# Fitting an antibody to the strands of NAD kinase

An exposed stretch of β-strand poses a mixed chemical problem. Its backbone needs precisely placed hydrogen-bond partners, while its side chains set greasy patches beside polar and charged groups. Here the target is NAD kinase (nadK) from Syntrophomonas wolfei subsp. wolfei, and the binder is an antibody Fv.

Target sequence: MKIILVNNRFKENTEKKAQEIAGQLSALNVEVIIDNGLDEPYAGTVDFIMVLGGDGTMLRAARRYGQRAIPVLGVNMGTVGFLSNIEINELAEYLPLILREEYSLEARMMLEVAVFQQQSLLTRVFCLNELLLRSNSPRMLSFALEISGQKLEPYRGDGLIVSTTTGSTAYSLSAGGPIADPQLDAFIVTPVASHIINKRPLVVSPEREISLHLLEEREAIIGIDGQIKMDFGAENRVLIKRAPHPLLMVNLKAKPFFTSIDRSLQRQ

Starting design: VH: QVQLQQWGAGLLKPSETLSLTCAVYGGSFSGYYWSWIRQPPGKGLEWIGEIYHRGSTNYNPSLKSRVTISVETSKNQFSLKLSSVTAADTAVYYCAREGFLEWSPYGMDVWGRGTLVTVSS VL: DIEMTQSPDSLAVSLGERATINCRSSQSVLYSSNNKNYLAWYQQNPGQPPKLLIYWASTRESGVPDRFSGSGSGTDFTLTISSLQAEDVAVYYCQQYYSTPRTFGQGTKVEIK

Structure prediction before any mutation:
């Protein structure tokens, strides 16, 4: 059995804990690859991914490995979030179930984000929470939104968020979007400080294609999961689709979404 | 190792349609752009166009009116049609894969062996 | 279209000596968001297809000898062969993949002096 341990080297206690867990797993004849964010993603075949940390570390793991259809377990290291399933002090209890593959999986929709210069692909990234288009200056953006080739009235404001249902509790929520059940597949399109009064958040079928481009020369940024930033100008277009594969989140311990919403949101 | 095998008619008369096929072996067809490039004898390389595995295309504007690139994903194949050929279309034609690493393109990392297409005059 | 201009058109170099090939693009091929230059170098031996040597201006493709190096940024790029070998006699092309159409330099023929 081979697993990836994903941690964040800048969190003081996760690096030591990752080494301890790797040692314990090696003693059980489990091969362990540590991904602390410094090196390229591991390219070989693995059976399982264990994420040690909060929602931010899970977002990085999802971007790196989410398209490989590998089970991903979130292990909380202190701060309660939306994406962890068990606590670090419970890992020894659940380890036999992990090794025997006695757990259920919850599929979480991901976004495929492709950035173009005219028709040339510049980059393609996957994300779990959201794409943010925003101004990179004091000036507002004027931009076009197309949904499956249907052009909406132009937007004017600070930007736009295209979120998954998992991302509905992240930046989309702060911008006025709804909380969505993460078991639903949908896009949530949330304007950011729109000057157009009737621009409301939209809930859109995951089968749609969403396209964005600027209508005038402005400095803008595309943000991915709040962790990757890309320059975006008048010569660029971004295309957003449902990713080919969802993130496969491991459920070992029941974690009711609706009864825990207020507590989880306090930690963001 | 990923390999590209290409075939098609090598001798054409003026006004005929050039038709070439490229098959992909030993690797994934999905997730890549697939390109056609030509090289007239003793001359440089000219990019003809590309197709994404889902069927979207980009063509060189100089050839766009005469070029069709298509995919047959069930067979891991893509093809080139160039209509209304003249002697100026005499070249070695290559198929190639545009590589992706770290979610960015990095050039054409796999090439076919080439097919000489001669247009008689 | 981004035009690619190579210099020289041909180059004769003694075995074991340094060969230097220049490439200039009519527009920047640097994608500032990831700080990568979308520029590749290819080697083409007689009767063979092109072979990728260098991508992102300075990264060697797997299996390419370390005597090949690429440098430059934005619009000005250089391919260097630090110690020319007999098997390096070929035509070399630069290519941009920042925009469509993809465009190649006219080629540089490298020969043994």

Numbering runs sequentially along each chain, without an antibody numbering scheme. All structures and binding effects are computed rather than measured, and may be mistaken. Each step edits the best design so far, called the incumbent, and is compared with it.

## CDR-L1 and the heavy-chain loops

Step 1 makes light-chain S33I in CDR-L1. The starting design has no reliable placement on the target, so the serine has no assignable contacts. The edit is expected to leave binding just as poor. The complex remains uncertain, and the starting design is retained.

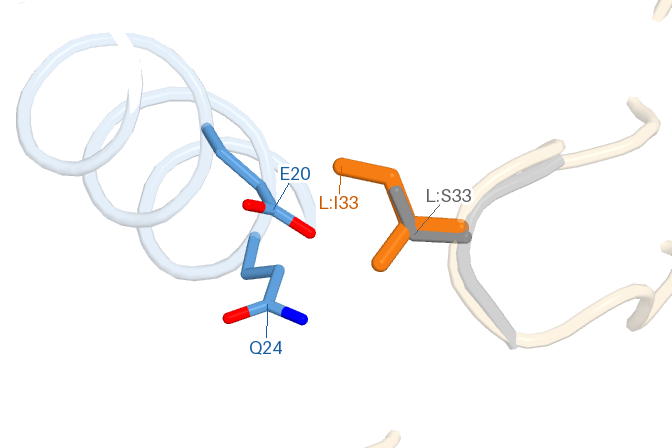
Light-chain S33I, with the old binder overlaid on the new pose, shows the old side chain in gray, the new in orange, and target Glu20 and Gln24 in blue. The close-ups each come from a single predicted structure, whose polar contacts are dashed; the discussion ignores those that don't recur across predictions.

Step 2 pairs heavy-chain R54S in CDR-H2 with heavy-chain P105V in CDR-H3, again without known contacts. No improvement is expected. Removing a positive charge and a rigid ring together leaves the binding mode unresolved, and neither edit is kept.

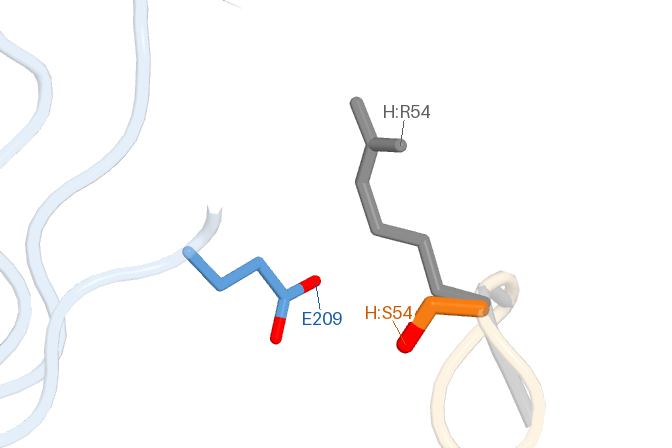
Heavy-chain R54S appears near target Glu209, with the old binder overlaid on the new pose.

Step 3 replaces the same arginine alone, with heavy-chain R54Y. This is expected to enhance affinity greatly, and the variant becomes the incumbent. The tyrosine makes no persistent target contact, so contacts do not explain the gain. Losing the arginine may matter more than acquiring a ring.

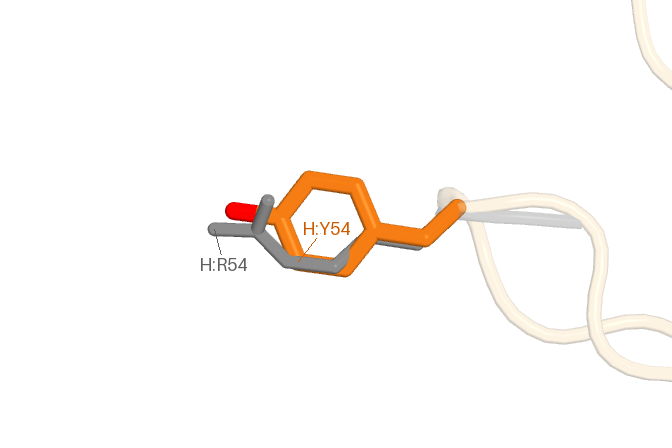
Heavy-chain R54Y is shown with the old binder overlaid on the new pose and no target residue close enough to draw.

Step 4 combines heavy-chain Y33F and Y54S. Tyr33, in CDR-H1, grazes target Phe116, while heavy-chain Tyr54 has no regular partner. Expected affinity is about the same, and the incumbent stays. The new phenylalanine brushes target Leu121, and light-chain Ser99 gains a hydrogen bond to target Gln118. Serine seems acceptable at position 54, which casts suspicion on the valine in step 2.

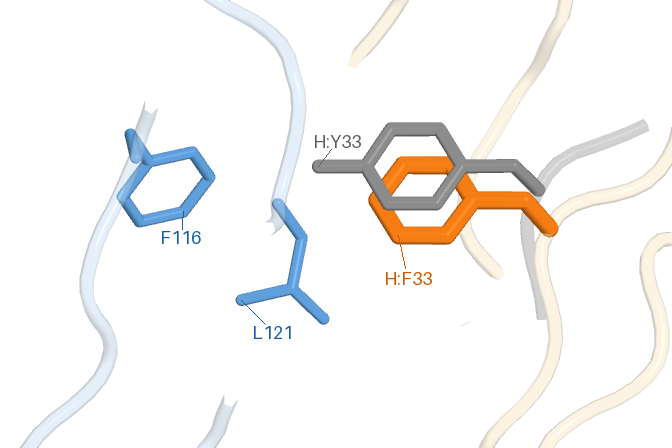
Heavy-chain Y33F is shown with target Phe116 and Leu121.

## CDR-H3 and CDR-L3 along the strand

Step 5 joins heavy-chain Y54S, at that noncontacting position, to heavy-chain W103F. The CDR-H3 tryptophan forms a backbone-to-backbone hydrogen bond with target Arg124 and lies against target Arg124 and Phe126. The pair is expected to help, and both edits are carried forward. Phenylalanine keeps the Arg124 contacts, trades Phe126 for target Val125, and adds a backbone hydrogen bond to target Thr123. The loop may sit better along the strand, although neither edit is isolated.

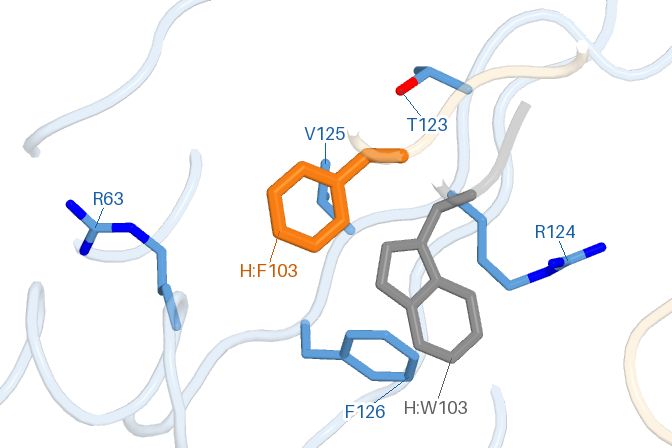
Heavy-chain W103F is shown with target Arg63 and Thr123 through Phe126.

Step 6 makes heavy-chain P105W and light-chain Y98M. The proline lightly touches target Leu121 and Leu122. The CDR-L3 tyrosine rests on target Gln117 and Leu122, hydrogen-bonds to Gln117, and bonds through its backbone to target Ser120. These edits are expected to hurt severely and are discarded. No dependable pose remains, perhaps because of added bulk, the lost tyrosine contacts, or both.

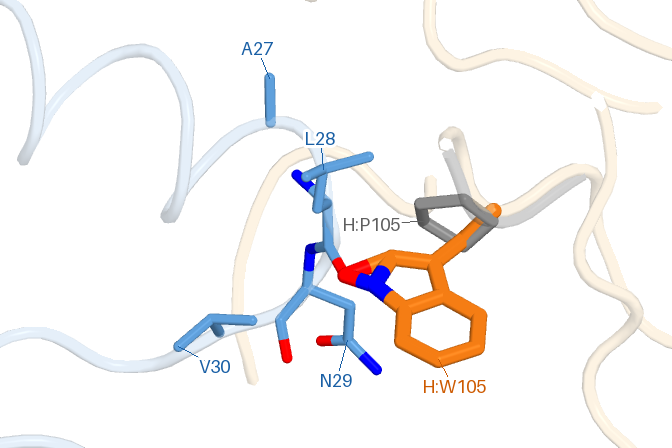
Heavy-chain P105W appears with target Ala27 through Val30, with the old binder overlaid on the new pose.

Step 7 introduces heavy-chain F103S and light-chain T100H. The phenylalanine covers target Arg124 and Val125, and the threonine sits against target Ser120. The combination is expected to reduce affinity and is dropped. Serine preserves the backbone bonds but loses the ring's packing, while histidine still meets Ser120. Hydrogen bonds from heavy-chain Asn58 to the target Gln119 backbone and from light-chain Tyr98 to target Gln117 also disappear. Backbone pairing may need side-chain packing to support it.

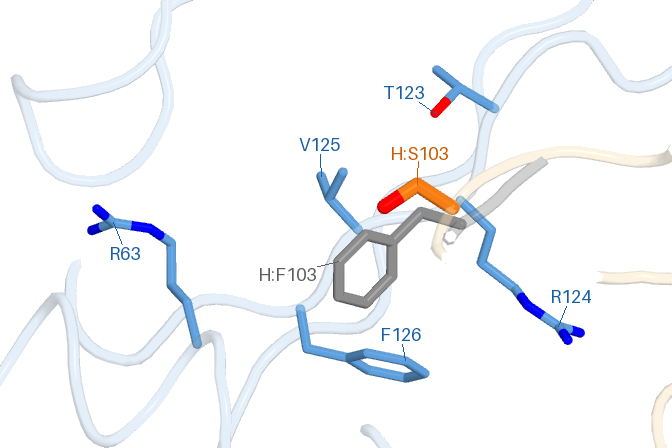
Heavy-chain F103S is shown with target Arg63 and Thr123 through Phe126.

Step 8 tests heavy-chain G31Y and F103W. The CDR-H1 glycine just reaches target Arg124, against which the phenylalanine also packs. A large reduction in affinity is expected, so the incumbent stands. Tyrosine only skims Arg124, tryptophan keeps the backbone bonds but loses target Val125, and light-chain Tyr97 loses its backbone bond to target Ser120. Since an earlier incumbent accommodates this tryptophan, replacing the flexible glycine is a plausible cause.

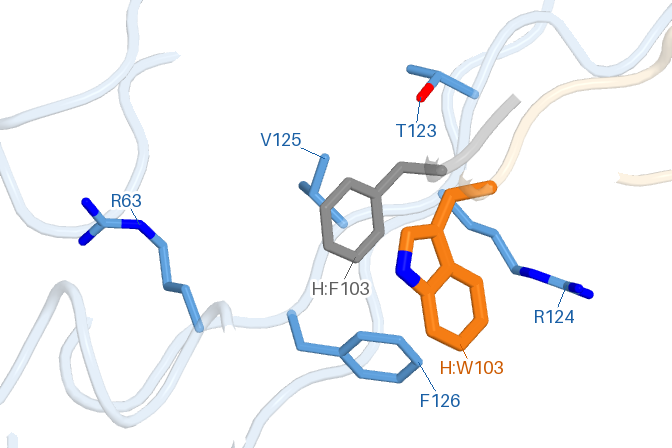
Heavy-chain F103W is shown with target Arg63 and Thr123 through Phe126.

## The CDR-H2 rim and neighboring loops

Step 9 couples heavy-chain F103W with heavy-chain S56E. The phenylalanine lies on target Arg124 and Val125, while the CDR-H2 serine has no lasting contact. Together the edits are expected to enhance affinity, and they enter the incumbent. Tryptophan retains the backbone bonds and spans target Arg124 and Phe126, and heavy-chain Ser104 gains a hydrogen bond to target Thr123. Glutamate finds no steady partner, so any contribution from it is probably indirect.

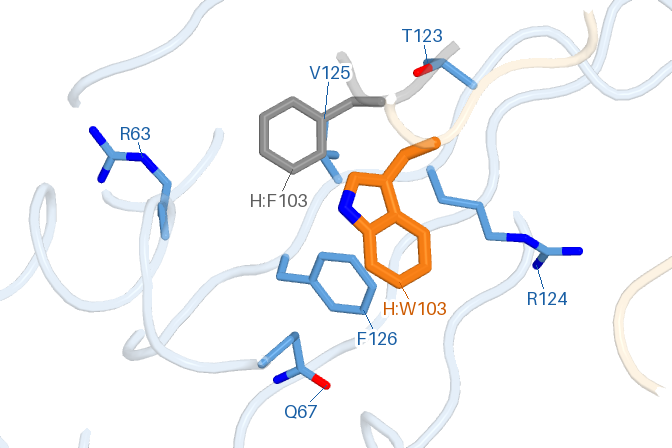
Heavy-chain F103W is shown with target Arg63, Gln67 and Thr123 through Phe126.

Step 10 removes two negative charges through heavy-chain E56S and E102T. Neither glutamate consistently touches the target. The change is expected to hurt and is set aside. Threonine grazes target Glu40, heavy-chain Trp103 shifts from target Phe126 to Val125, and heavy-chain Ser104 loses its bond to target Thr123. New packing of heavy-chain Tyr52 on target Arg124 and light-chain Tyr31 on target Thr123 apparently fails to compensate.

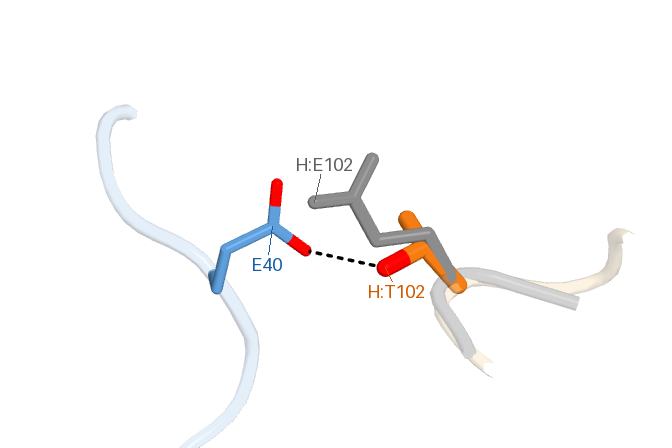
Heavy-chain E102T appears beside target Glu40, with the old binder overlaid on the new pose.

Step 11 makes heavy-chain E50S and E56S with light-chain R102W. Both glutamates lack stable contacts, and the CDR-L3 arginine hydrogen-bonds to target Ser120. The set is expected to reduce affinity and is not kept. Tryptophan also bonds to Ser120, and packing grows around target Gln119, Thr123 and Arg124, but the heavy-chain Ser104 bond again disappears. Steps 10 and 11 share this loss and E56S, suggesting a common cause without proving one.

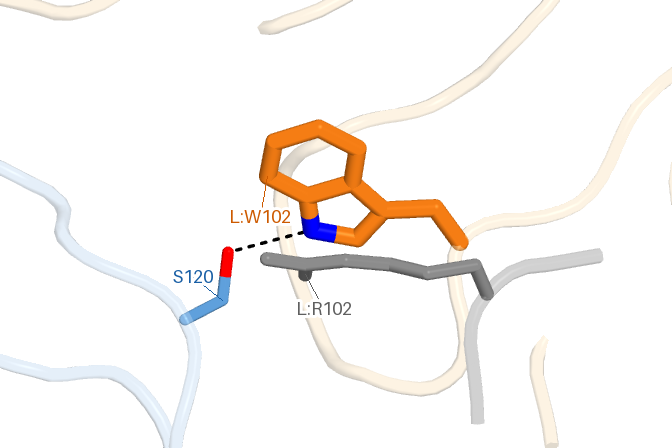
Light-chain R102W is shown with target Ser120.

Step 12 changes only the noncontacting glutamate at position 56, with heavy-chain E56Y. It is expected to hurt greatly, so glutamate remains. The tyrosine scarcely reaches target Gln119, and heavy-chain Phe100 stops packing against target Arg124. A bulky ring here may disturb the seating of neighboring loops while offering little contact of its own.

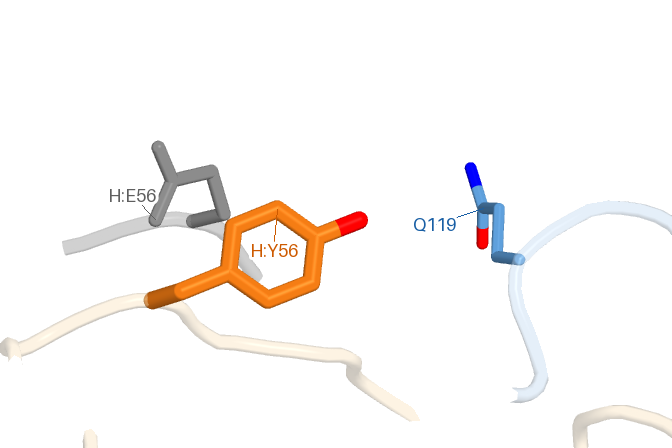
Heavy-chain E56Y is shown with target Gln119.

## The CDR-L1 and CDR-H2 flanks

Step 13 combines heavy-chain S54E, E56D and E102H with light-chain N34F and S99T. The old heavy-chain residues have no steady contacts. The asparagine brushes target Leu122 and Thr123, and light-chain Ser99 brushes target Gln117 and Ser120. The group is expected to help slightly and is carried forward.

The new phenylalanine packs against target Thr123, Ile228 and Met230, a largely nonpolar patch suited to a ring. Heavy-chain Glu54 forms a salt bridge with target Lys241 but approaches the like charge of target Glu209, and the histidine rests on target Glu40. The aspartate and threonine leave their positions' contacts unchanged. Elsewhere, the packing shifts and lost hydrogen bond of step 10 recur. Such trade-offs may explain the small gain, which cannot be assigned to one edit.

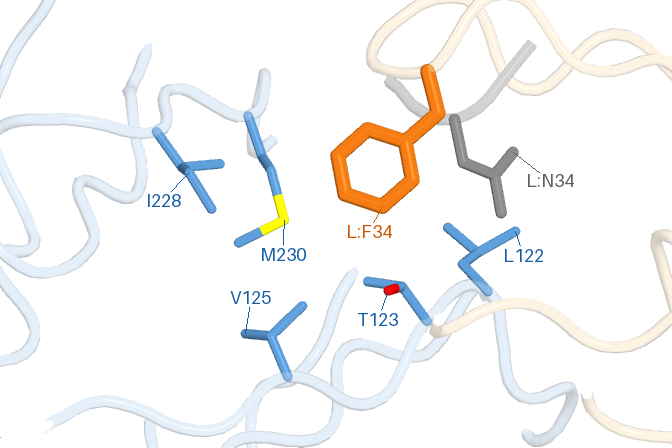
Light-chain N34F is shown with target Leu122, Thr123, Val125, Ile228 and Met230.

Step 14 makes heavy-chain E54Q with light-chain Y31M and Y38L. The glutamate lies by target Lys241 and Glu209. Both tyrosines press against target Leu122, with light-chain Tyr31 also reaching target Thr123 and light-chain Tyr38 hydrogen-bonding to the leucine's backbone. The edits are expected to reduce affinity sharply and are rejected. The antibody can no longer be placed reliably. Methionine and leucine probably cannot replace the flat rings and a bonding hydroxyl, though losing the salt bridge may contribute.

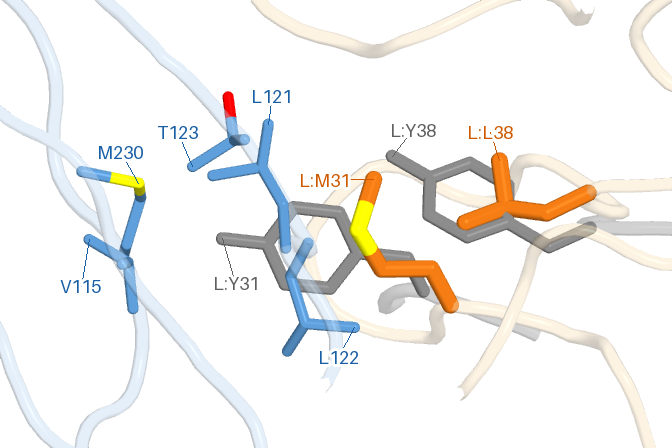
Light-chain Y31M and Y38L are shown with target Val115, Leu121, Leu122, Thr123 and Met230.

Step 15 introduces heavy-chain Y52W and D56S. The tyrosine packs against and hydrogen-bonds to target Arg124, while the aspartate has no regular partner. Little change in affinity is expected, and the incumbent holds. Tryptophan keeps only the packing, but a new bond from the heavy-chain Gly31 backbone to that arginine may compensate. An acid at position 56 seems dispensable here, possibly because heavy-chain Glu54 now supplies nearby negative charge.

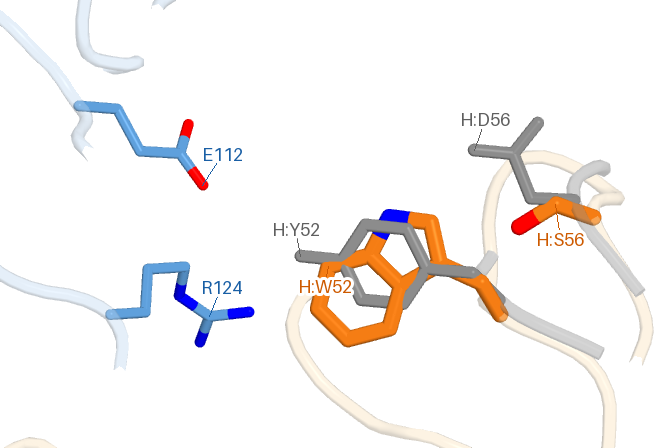
Heavy-chain Y52W and D56S are shown with target Glu112 and Arg124.

## Where CDR-H3 meets the light-chain loops

Step 16 brings together heavy-chain F100L, L101R and S104T with light-chain S32K and F34Y. In the heavy chain, Phe100 packs against target Leu121 and Arg124, Leu101 has no consistent contact, and Ser104 grazes target Leu122. In the light chain, Ser32 skims target Asp231, and Phe34 covers target Thr123, Ile228 and Met230. A slight enhancement of affinity is expected, making this the incumbent.

The new threonine and tyrosine both hydrogen-bond to target Thr123, and the tyrosine keeps its packing except on Ile228. Leucine touches its partners only lightly, and the arginine and lysine find none. Heavy-chain Pro105 settles against target Leu121, while heavy-chain Trp103 trades target Val125 for Phe126. Target Thr123 loses its bond to that tryptophan's backbone and its packing with light-chain Tyr31. The new hydroxyl bonds may narrowly outweigh the losses.

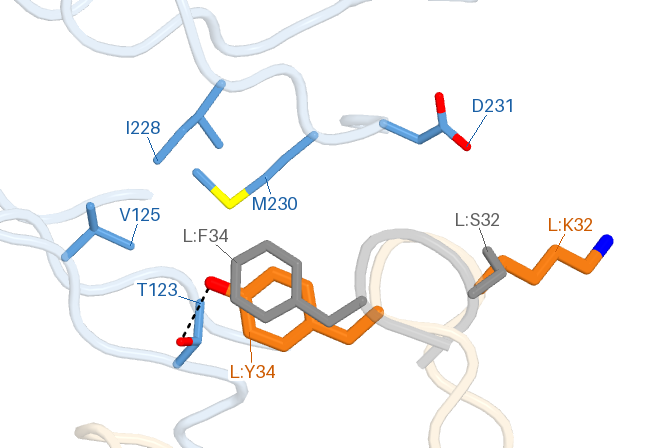
Light-chain F34Y and S32K are shown with target Thr123, Val125, Ile228, Met230 and Asp231.

Step 17 tests heavy-chain R101K and light-chain T100L. The arginine has no fixed partner, and the threonine lies against target Ser120. The pair is expected neither to help nor to hurt appreciably, and is not adopted. Leucine extends the packing to target Gln119, but heavy-chain Asn58 loses its bond to that residue's backbone, so the effects may cancel.

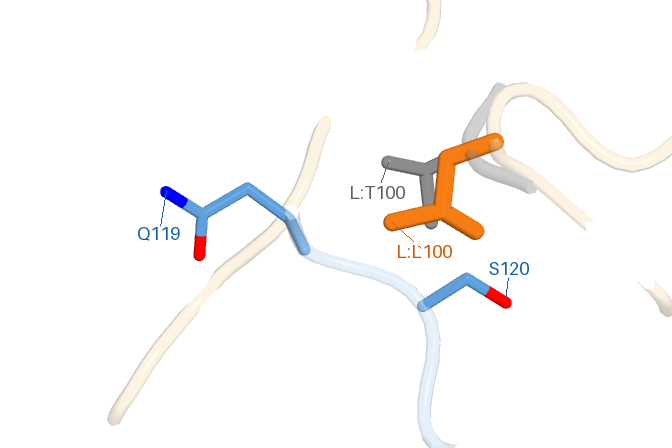
Light-chain T100L is shown with target Gln119 and Ser120.

Step 18 makes heavy-chain P105W alone, replacing a proline nestled against target Leu121 and Leu122. The edit is expected to hurt severely, and proline stays. As in step 6, no credible pose survives, and this time the tryptophan is enough by itself. It probably crowds the leucines or removes a backbone constraint that shapes CDR-H3.

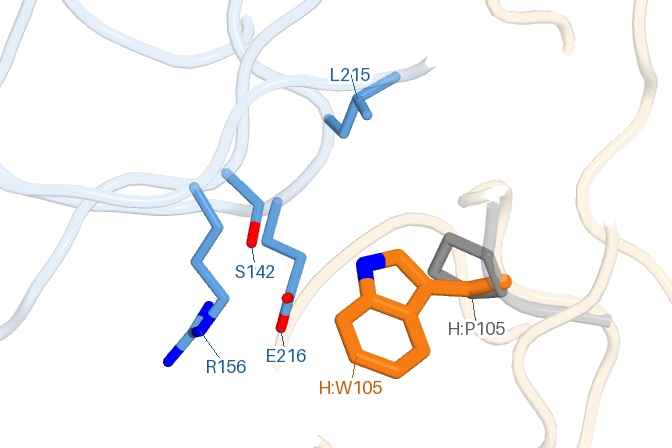
Heavy-chain P105W appears with target Ser142, Arg156, Leu215 and Glu216, with the old binder overlaid on the new pose.

Step 19 combines heavy-chain R101K with light-chain K32R and N35Y, all at positions without sustained target contact. Affinity is expected to stay about level, leaving the incumbent in place. The replacements also find no partners, which may explain the tolerance, although light-chain Tyr34 loses its packing on target Met230.

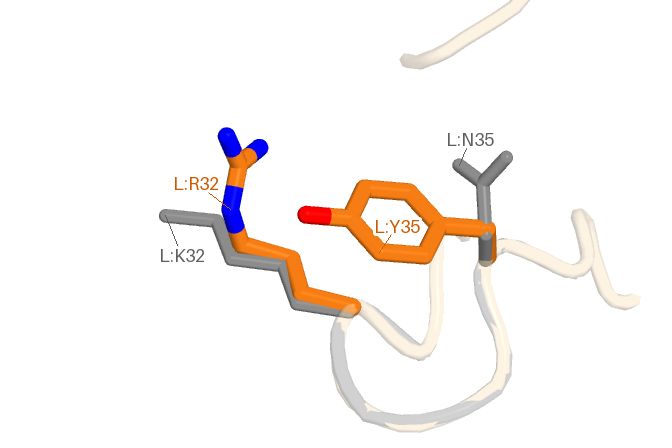
Light-chain K32R and N35Y are shown with no target residue close enough to draw.

## The whole interface

The best design comes from step 16, and its accumulated edits are expected to enhance affinity greatly over the start. It carries heavy-chain R54E, S56D, F100L, L101R, E102H and S104T, with light-chain S32K, N34Y and S99T. Its interface is predicted with confidence.

Final design: VH: QVQLQQWGAGLLKPSETLSLTCAVYGGSFSGYYWSWIRQPPGKGLEWIGEIYHEGDTNYNPSLKSRVTISVETSKNQFSLKLSSVTAADTAVYYCAREGLRHWTPYGMDVWGRGTLVTVSS VL: DIEMTQSPDSLAVSLGERATINCRSSQSVLYKSYNKNYLAWYQQNPGQPPKLLIYWASTRESGVPDRFSGSGSGTDFTLTISSLQAEDVAVYYCQQYYTTPRTFGQGTKVEIK

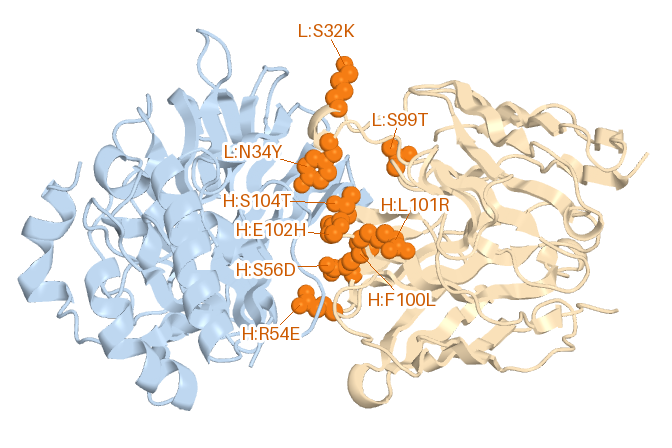
The final complex shows the target in pale blue and the binder in pale orange, with side chains that differ from the start as orange spheres.

The predictions favor a binder that grips the target from Gln117 to Phe126. In the heavy chain, this means an aromatic residue at 103, pairing with the backbone of target Arg124 and packing against that residue, with another ring at 52. Compact Pro105 meets target Leu121 and Leu122, while a small hydroxyl side chain at heavy-chain 104 can reach target Thr123.

In the light chain, the favored arrangement places Tyr31, Tyr38 and Tyr98 around target Leu122, an aromatic residue at 34 over target Thr123 and Met230, and a hydrogen-bond donor at 102 facing target Ser120. Most of these preferences rest on combined edits and remain inferences.

The clearest choices to avoid come from single heavy-chain edits: arginine at 54, tyrosine at 56 and tryptophan at 105. The predictions prefer serine, tyrosine or glutamate at 54, and an acid or, in some backgrounds, serine at 56. More tentatively, they disfavor a bulky replacement for heavy-chain Gly31 and the removal of the aromatic rings that line the target strand.